Mutating an antibody Fv against ThiS

The starting design was an antibody Fv modelled against the thiamine biosynthesis protein ThiS from bacterium B17.

Target: MKLVVNGNQYEHNGEGTISSLLGELQIECTKAAVMVNDSVVKRDQHSSAGLKPGDRVEILTFAAGG

Starting design: VH: QVQLQQPGAELVQPGTSVRLSCKASGYTFTNYNMHWVKQRPGQGLEWIGEINPENGNTNYNEKFKTKATLTVDKSSSTAYMQLSSLTSEDSAVYYCTRSDKYSYPFPYWGQGTLVTVSA VL: DIQMTQSPASLSASVGETVTITCRASGNVGIRLAWYQQKQGKSPQLLVYNLDFLADGVPSRFSGSESGTQYSLKINSLQPEDFGSYYCQHYRNNRWTFGSGTKLELK

Structure prediction before any mutation:
């Protein structure tokens, strides 16, 4: 399905959950804050929350250090 | 370890300019934006602006757009803020602080420079 | 720009009490919210980032949360080192806006 991830078009080829998207992007679920269509999705909902074609997903991580 | 070094104090006269420095160490200077924050005595924090050290691009809080000018020197890993046309309202502590690469909170802060504008 | 209305301005509490400090945003800042602690005469220190992640070395008695446009910092079982000033901050739309601050004092 086609998504908009951090403002860029992205073709998601997984199960259509936030967890599967994060796995496809190689992002640890425990290190990501996520919004879908400007709504916060809590980390305990990442494996159950479904994505739809055209959803806008924002993913924030944290690098810290040098 | 990440460090941002600022001089402790500057005593300046009204109507003059001052240039504040922030020397960065312990990380790749050009990979992270530098921010500046004002705090008047006993008061809260105000964001002044940011600079991208790689290309020199700036983004200012509109309140400070004519007061502050942000620059960098890549070769010395030093960020600068010039404050112009100083008045007593400019007497404050000024912090440099570095944002994070992937999200933009401020994990690292300098110790601040106390600017005192006196007649 | 999105404004942050922080309350209370000051708060007195005893060691061992639980306190909550709030910020209300004038628009949607989502997950782009942080909390800072500033002790007297020191630089601010990041406590919470991206809504509810604790910065390194921050004890688990601190927590961040949201409900709509209201954001809260909760401090369970206050310790002597927790007294000082606290600031929320959003970082949405290429802006960094602080709340007005809350001074947390020993009762």
């Amino acid at each position: 399905m086609k998504l908009v991830v951090n403002g860029n078009q992205y073709e998601h080829n997984g199960e259509g959950t936030i967890s599967s998207l994060l796995g496809e992007l190689q992002i640890e679920c425990t290190k990501a804050a996520v919004m879908v269509n400007d709504s916060v999705v809590k980390r305990d909902q990442h494996s159950s929350a479904g994505l739809k074609p055209g959803d806008r997903v924002e993913i924030l991580t944290f690098a810290a250090g040098g | 370890q990440v460090q941002l070094q600022q001089p402790g104090a500057e005593l300046v006269q009204p109507g003059t300019s001052v240039r504040l420095s922030c020397k960065a160490s312990g990380y790749t200077f050009t990979n992270y934006n530098m921010h500046w924050v004002k705090q008047r005595p006993g008061q809260g924090l105000e964001w002044i602006g940011e600079i991208n050290p790689e290309n020199g691009n700036t983004n200012y809080n509109e309140k400070f757009k004519t007061k502050a000018t942000l620059t960098v020197d890549k070769s010395s890993s030093t960020a600068y803020m010039q404050l112009s046309s100083l008045t007593s309202e400019d007497s404050a502590v000024y912090y440099c602080t570095r944002s994070d690469k992937y999200s933009y909170p401020f994990p690292y802060w300098g110790q601040g420079t106390l600017v005192t504008v006196s007649a | 720009d999105i404004q942050m209305t922080q309350s209370p301005a000051s708060l007195s509490a005893s060691v061992g009490e639980t306190v909550t400090i709030t910020c209300r945003a004038s628009g949607n800042v989502g997950i782009r919210l942080a909390w800072y602690q500033q002790k007297q005469g020191k630089s601010p220190q990041l406590l919470v980032y991206n809504l509810d992640f604790l910065a390194d070395g921050v004890p688990s008695r601190f927590s961040g949360s949201e409900s709509g446009t209201q954001y809260s910092l909760k401090i369970n079982s206050l310790q002597p080192e927790d007294f000082g000033s606290y600031y929320c901050q959003h970082y949405r739309n290429n802006r960094w806006t602080f709340g007005s601050g809350t001074k947390l004092e020993l009762k």

Binder residues carry the prefix H: (heavy) or L: (light) and are numbered sequentially along each chain; unprefixed residues belong to the target. All structures and effects described here were computed, not measured.

The heavy chain lay along the target's C-terminal tail, Thr61 to Gly66, and both chains surrounded Phe62. The light chain covered a neighbouring strand surface, where L:Ile31 touched Ala33, Val34, Met35, Val40 and Leu60. Salt bridges joined L:Arg32 to Glu58, L:Asp52 to Arg43 and L:Arg92 to Asp38. Each mutant was built from, and compared with, the best design so far, called the incumbent.

Mutant 1. H:Asp100Ser/L:Leu51Pro reduced predicted binding. In CDR-H3, the aspartate had rested against Phe62 and Ala63 and hydrogen-bonded to the Ala63 backbone, while the CDR-L2 leucine touched Val40. The mutant could not be placed reliably. Serine has less reach and proline constrains a loop, so either could have been responsible.

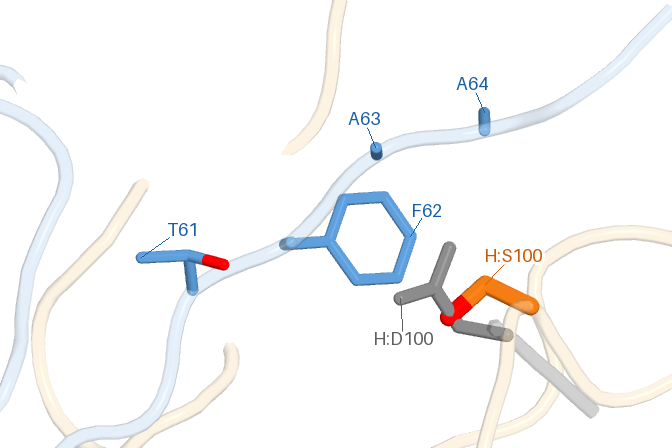
H:Asp100Ser beside target Thr61 to Ala64, with the old side chain gray, the new one orange and target residues blue. These views use one predicted model apiece and draw its polar contacts as dashes; the discussion ignores those that don't recur across predictions.

Mutant 2. With H:Asp100Met alone, predicted affinity decreased sharply, and no dependable pose emerged. Methionine offers hydrophobic surface but cannot match a carboxylate as a hydrogen-bond acceptor. The exposed backbone at Ala63 probably needed a polar partner here.

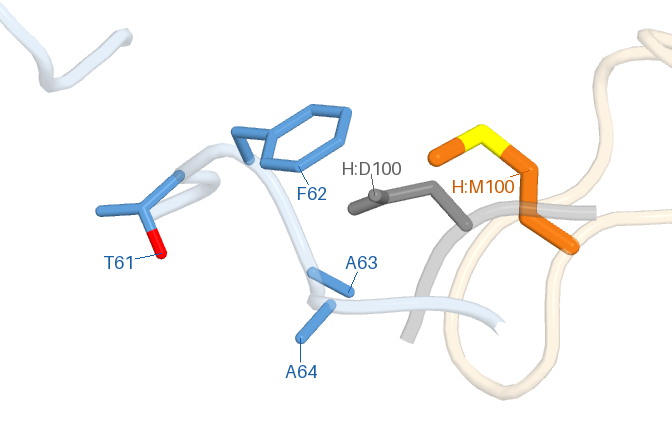
H:Asp100Met with target Thr61 to Ala64.

Mutant 3. H:Arg98Asp/H:Pro105Asn was predicted to be very harmful. These CDR-H3 residues had hydrogen-bonded to the Gly65 backbone and lain against Phe62, respectively. Reversing a charge near the target's C-terminus and putting an amide beside a phenyl ring were both plausible costs, but the uncertain model could not separate them.

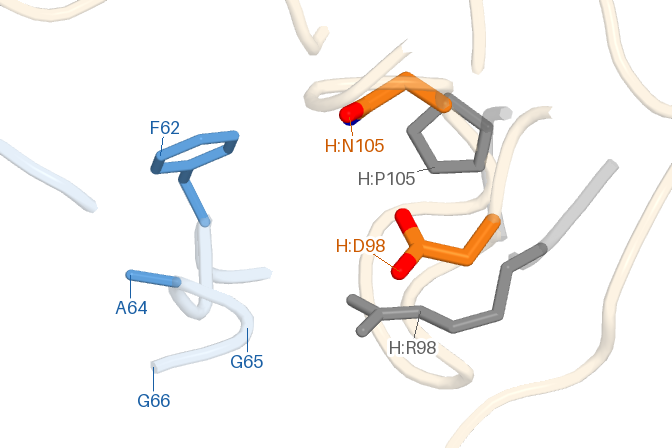
H:Arg98Asp/H:Pro105Asn with target Phe62 and Ala64 to Gly66.

Mutant 4. Predicted binding was greatly reduced by H:Ser103Gly/H:Tyr108Ala. The serine had touched Leu60 and hydrogen-bonded to the Thr61 backbone; the tyrosine had lain against Gly65 and bonded to its backbone. Both mutations stripped side-chain atoms from CDR-H3, and neither could be blamed individually for the unresolved pose.

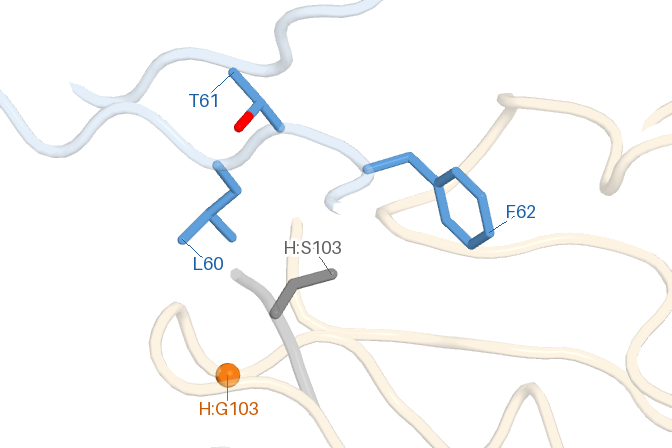
H:Ser103Gly with target Leu60 to Phe62.

Mutant 5. H:Tyr108Asn/L:Asp52Asn was predicted to diminish binding severely. It removed the ring beside Gly65 and neutralized the CDR-L2 partner of Arg43. Asparagine keeps the shape of aspartate but cannot form a salt bridge. Either loss may have mattered, and no clear binding mode remained.

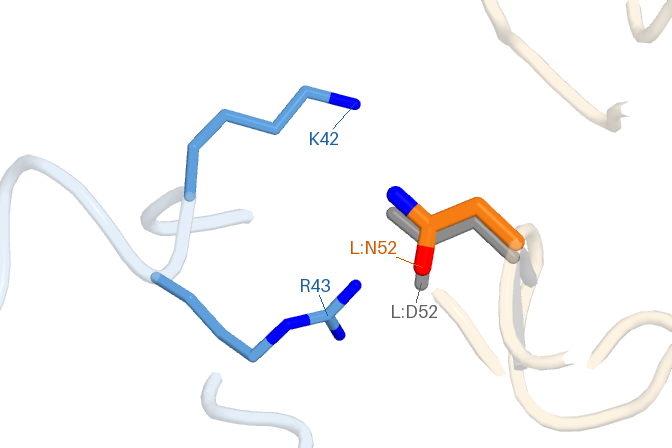
L:Asp52Asn near target Lys42 and Arg43, with the mutant laid onto the incumbent's pose.

Mutant 6. For H:Ser103Asn/L:Tyr49Trp, predicted affinity decreased steeply. The serine beside Leu60 and Thr61 and the framework tyrosine against Phe62 were both enlarged. Crowding at the base of the tail was a possible cause, though the model was too uncertain to show it.

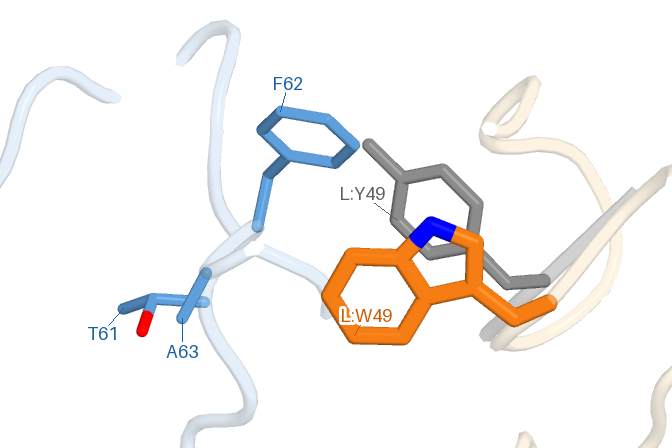
L:Tyr49Trp with target Thr61 to Ala63.

Mutant 7. L:Gly30Gln greatly reduced predicted binding, leaving no credible pose. This CDR-L1 glycine had only grazed Met35 and Val40, so there was little direct contact to lose. The position may have lacked room for a side chain, or required a backbone conformation that glycine adopts most easily.

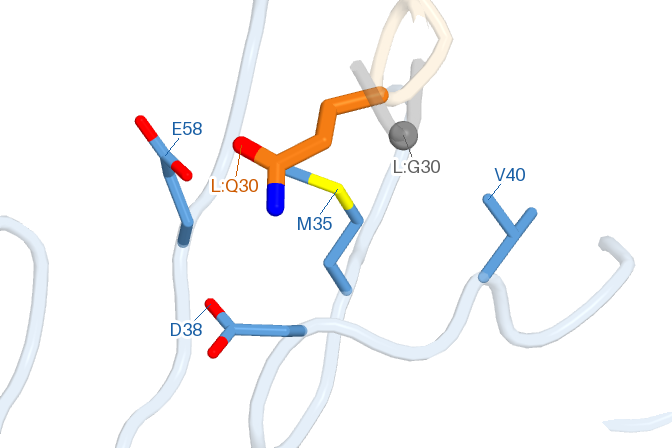
L:Gly30Gln with target Met35, Asp38, Val40 and Glu58.

Mutant 8. H:Ser103Ala was predicted to be very harmful, and its placement was uncertain. Alanine lacks the hydroxyl that could bond to the Thr61 backbone but still occupies space near Leu60. In this design, keeping the bulk without the polar group was apparently a poor trade.

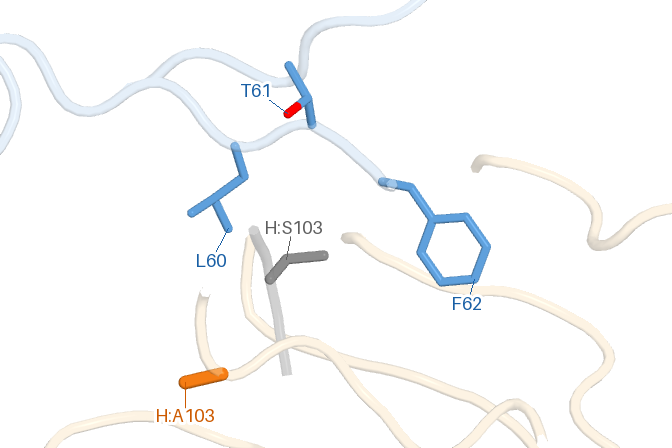
H:Ser103Ala near target Leu60 to Phe62, with the mutant laid onto the incumbent's pose.

Mutant 9. Predicted affinity decreased markedly with H:Tyr32Glu. The CDR-H1 tyrosine had covered Gly66 and hydrogen-bonded to its backbone. Glutamate lacks that flat surface and might be repelled by the terminal carboxylate, although no reliable pose was available to confirm this.

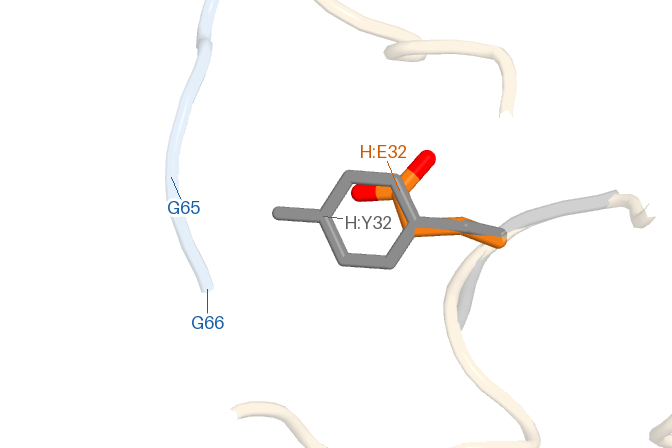
H:Tyr32Glu near target Gly65 and Gly66, with the mutant laid onto the incumbent's pose.

Mutant 10. H:Pro107Lys/L:Gly30Ile was predicted to diminish binding greatly. A flexible, charged residue replaced the CDR-H3 proline against Phe62, and a branched one replaced the glycine near Met35 and Val40. Either could have disturbed a close fit and left the complex poorly defined.

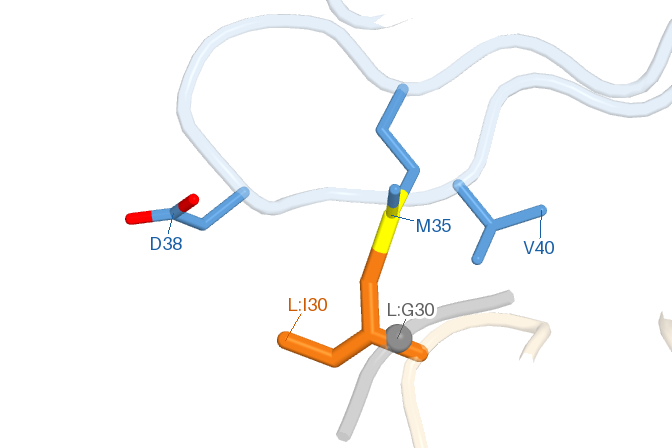
L:Gly30Ile with target Met35, Asp38 and Val40.

Mutant 11. With H:Tyr27Gln/L:Gly30Met, predicted binding was strongly reduced and the pose was again unresolved. The CDR-H1 ring that touched Gly66 was removed, which confounded interpretation. Still, glutamine, isoleucine and methionine at L:30 had all accompanied large losses, suggesting a constraint of space or conformation more than polarity.

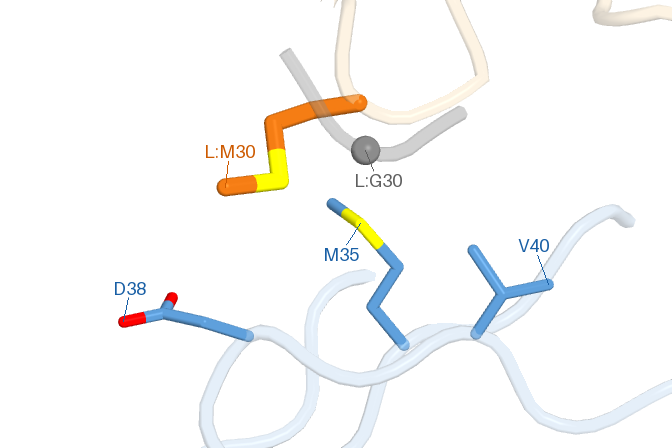
L:Gly30Met with target Met35, Asp38 and Val40.

Mutant 12. L:Asn28Arg/L:Tyr49Leu improved predicted binding. In CDR-L1, arginine kept the asparagine's hydrogen bond to the Asp38 backbone and also lay against that residue, bringing positive charge to an acidic spot. Leucine maintained contact with Phe62, which L:Phe53 now reached too. The gain came even though H:Tyr32 released Gly66 and H:Arg98 lost its bond to Gly65. Both mutations were carried into the new incumbent.

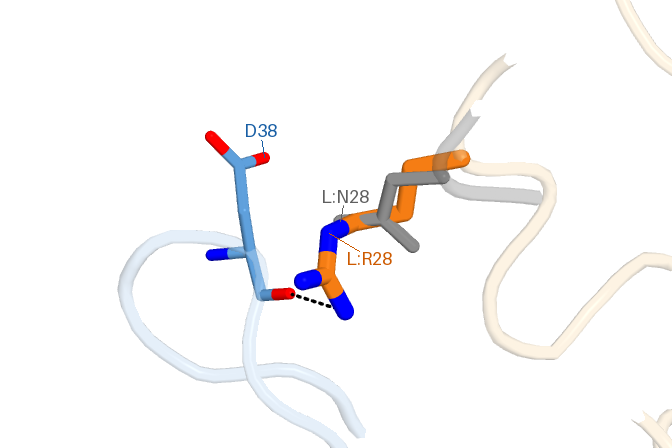
L:Asn28Arg with target Asp38.

Mutant 13. L:Asp52Glu/L:Phe53Leu was predicted to be very harmful. The aspartate had paired with Arg43, and the phenylalanine had spanned Thr30 to Ala33, Arg43 and Phe62. Although charge and hydrophobic character were conserved, no convincing pose was found. The longer acid may have misaligned the salt bridge, or leucine may have covered too little surface.

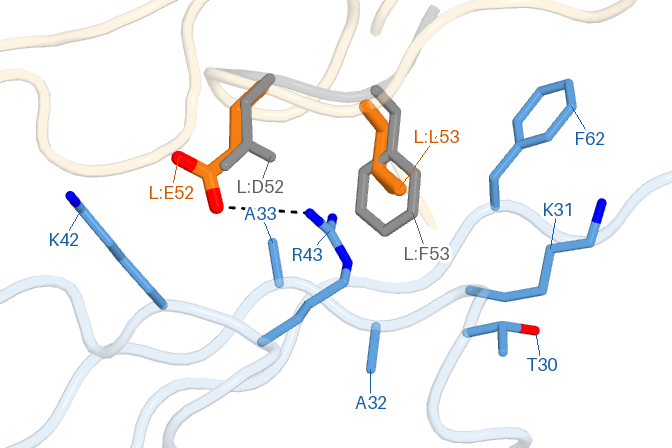
L:Asp52Glu/L:Phe53Leu with target Thr30 to Ala33, Lys42, Arg43 and Phe62.

Mutant 14. Predicted affinity decreased sharply with L:Arg28Tyr, and the complex became ill defined. Arginine had both touched Asp38 and bonded to its backbone. A stiff, neutral ring was probably less able to follow this acidic loop than a flexible, positive side chain.

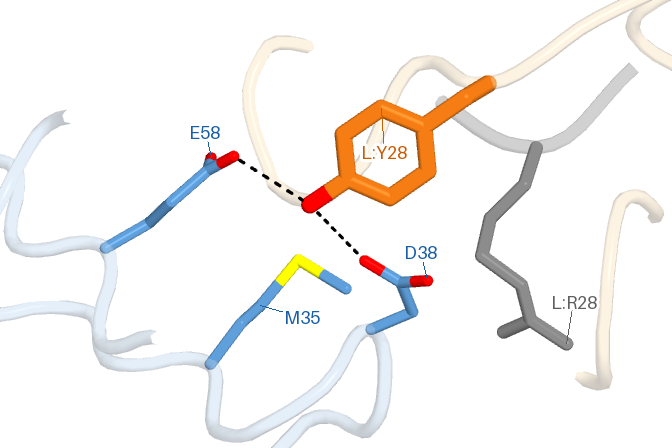
L:Arg28Tyr with target Met35, Asp38 and Glu58.

Mutant 15. The reversion L:Arg28Asn reduced predicted binding and gave no trustworthy pose. Because L:Leu49 stayed in place, this isolated the contribution of arginine in that background. Asparagine could bond to the Asp38 backbone, as it had originally, so arginine's advantage probably lay in its reach or charge.

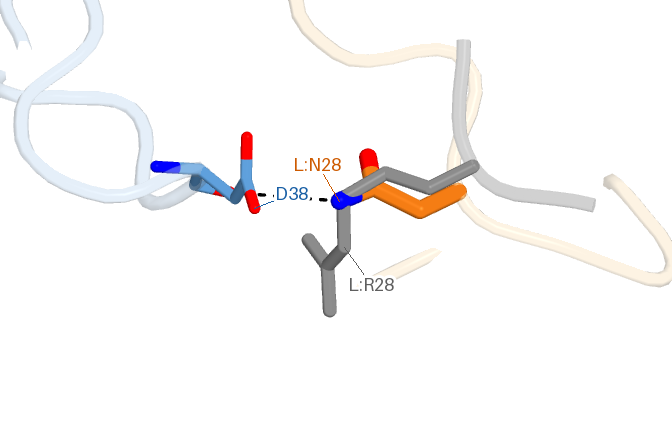
L:Arg28Asn with target Asp38.

Mutant 16. L:Arg28Asn/L:Ala55Val was predicted to diminish binding greatly. The loss exceeded that of the reversion alone, suggesting an added cost from valine. The CDR-L2 alanine had made no consistent contact with the target, and the mutant's pose was uncertain, so the contacts did not explain the difference.

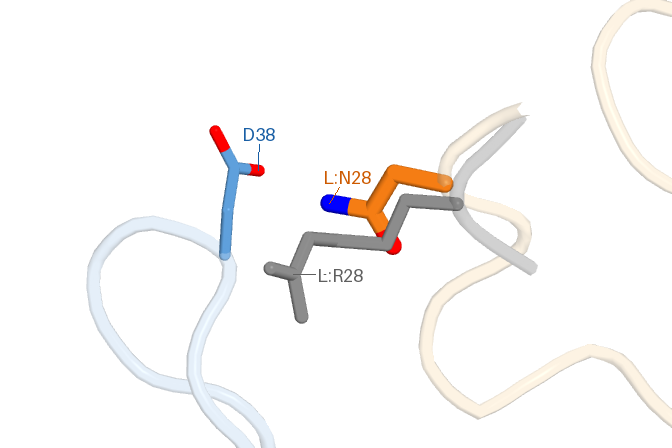
L:Arg28Asn beside target Asp38.

Mutant 17. With L:Arg32Tyr/L:Leu49Tyr, predicted affinity increased greatly. The CDR-L1 arginine had formed a salt bridge with Glu58 and touched Leu60. Tyrosine hydrogen-bonded to Glu58 instead and lay across Met35, Glu58 and Leu60, apparently suiting a strand surface that is both hydrophobic and acidic. The restored L:Tyr49 met Phe62, while L:Phe53 withdrew from it. H:Asp100 also gained contact with Phe62 and bonds to the Ala63 and Ala64 backbone. The mutations were not tested separately, and both entered the incumbent.

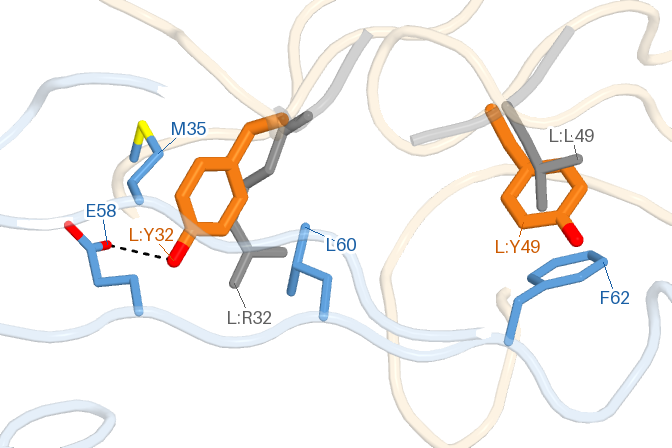
L:Arg32Tyr/L:Leu49Tyr with target Met35, Glu58, Leu60 and Phe62.

Mutant 18. H:Ser103Gly, this time alone, was predicted to boost binding. Glycine gave up the serine's contacts with Leu60 and Thr61 and made no lasting ones of its own. Elsewhere, H:Lys101 formed a backbone-to-backbone hydrogen bond with Ala63, H:Arg98 bonded to the Ala64 backbone, and H:Val2 touched Gly66. H:Asp100 lost its bond to Ala64, and H:Tyr102 left Ala63. Glycine may have let CDR-H3 resettle along the tail, a freedom alanine would not offer. The loss in mutant 4 could therefore have reflected H:Tyr108Ala or the different background. The glycine was kept.

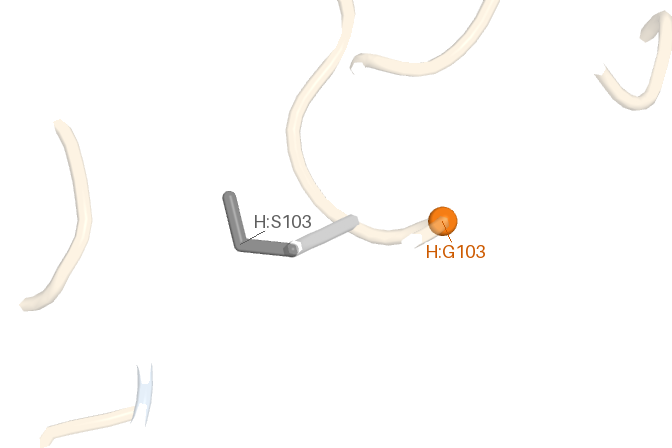
H:Ser103Gly, with the previous binder laid onto the new pose and no target residue near enough to be drawn.

The best design overall was mutant 18, which differed from the start by H:Ser103Gly/L:Asn28Arg/L:Arg32Tyr. Its predicted binding was greatly improved, and its interface was modelled with confidence.

Final design: VH: QVQLQQPGAELVQPGTSVRLSCKASGYTFTNYNMHWVKQRPGQGLEWIGEINPENGNTNYNEKFKTKATLTVDKSSSTAYMQLSSLTSEDSAVYYCTRSDKYGYPFPYWGQGTLVTVSA VL: DIQMTQSPASLSASVGETVTITCRASGRVGIYLAWYQQKQGKSPQLLVYNLDFLADGVPSRFSGSESGTQYSLKINSLQPEDFGSYYCQHYRNNRWTFGSGTKLELK

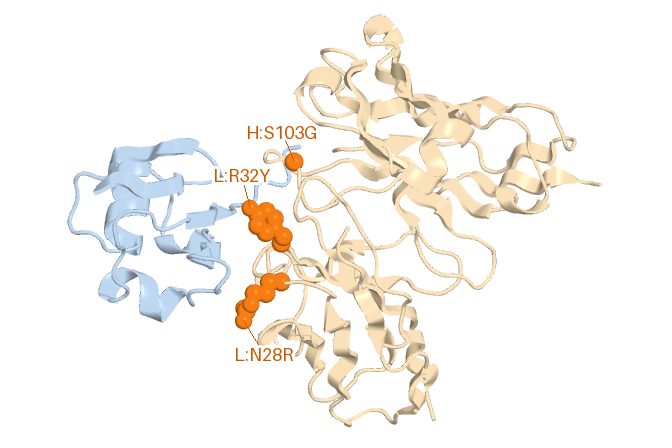
The whole final complex, with the target pale blue, the binder pale orange and side chains that differ from the start shown as orange spheres.

For this target, the predictions favored hydrophobic cover on the strands and polar partners along the tail. L:Ile31 covered the surface around Met35, Val40 and Leu60, with L:Tyr32 adding a ring and a hydrogen bond to Glu58. Phe62 sat among the nonpolar surfaces of H:Tyr102, H:Pro105, H:Pro107, L:Leu46 and L:Tyr49. The backbone of Ala63 to Gly65 was held by H:Asp100, H:Lys101 and H:Arg98, with H:Tyr32 and H:Tyr108 alongside. At the edges, the favored design placed arginines at L:28 and L:92 near Asp38, and L:Asp52 and L:Phe53 near Arg43. Glycine was preferred at L:30 and, in the final background, at H:103.

The predictions argued against adding a side chain at L:30 and against methionine at H:100, glutamate at H:32, alanine at H:103 and tyrosine or asparagine at L:28. More tentatively, because the evidence came from paired mutations, they discouraged altering L:Asp52 and L:Phe53, shrinking H:Tyr108, or replacing the prolines beside Phe62 with polar residues.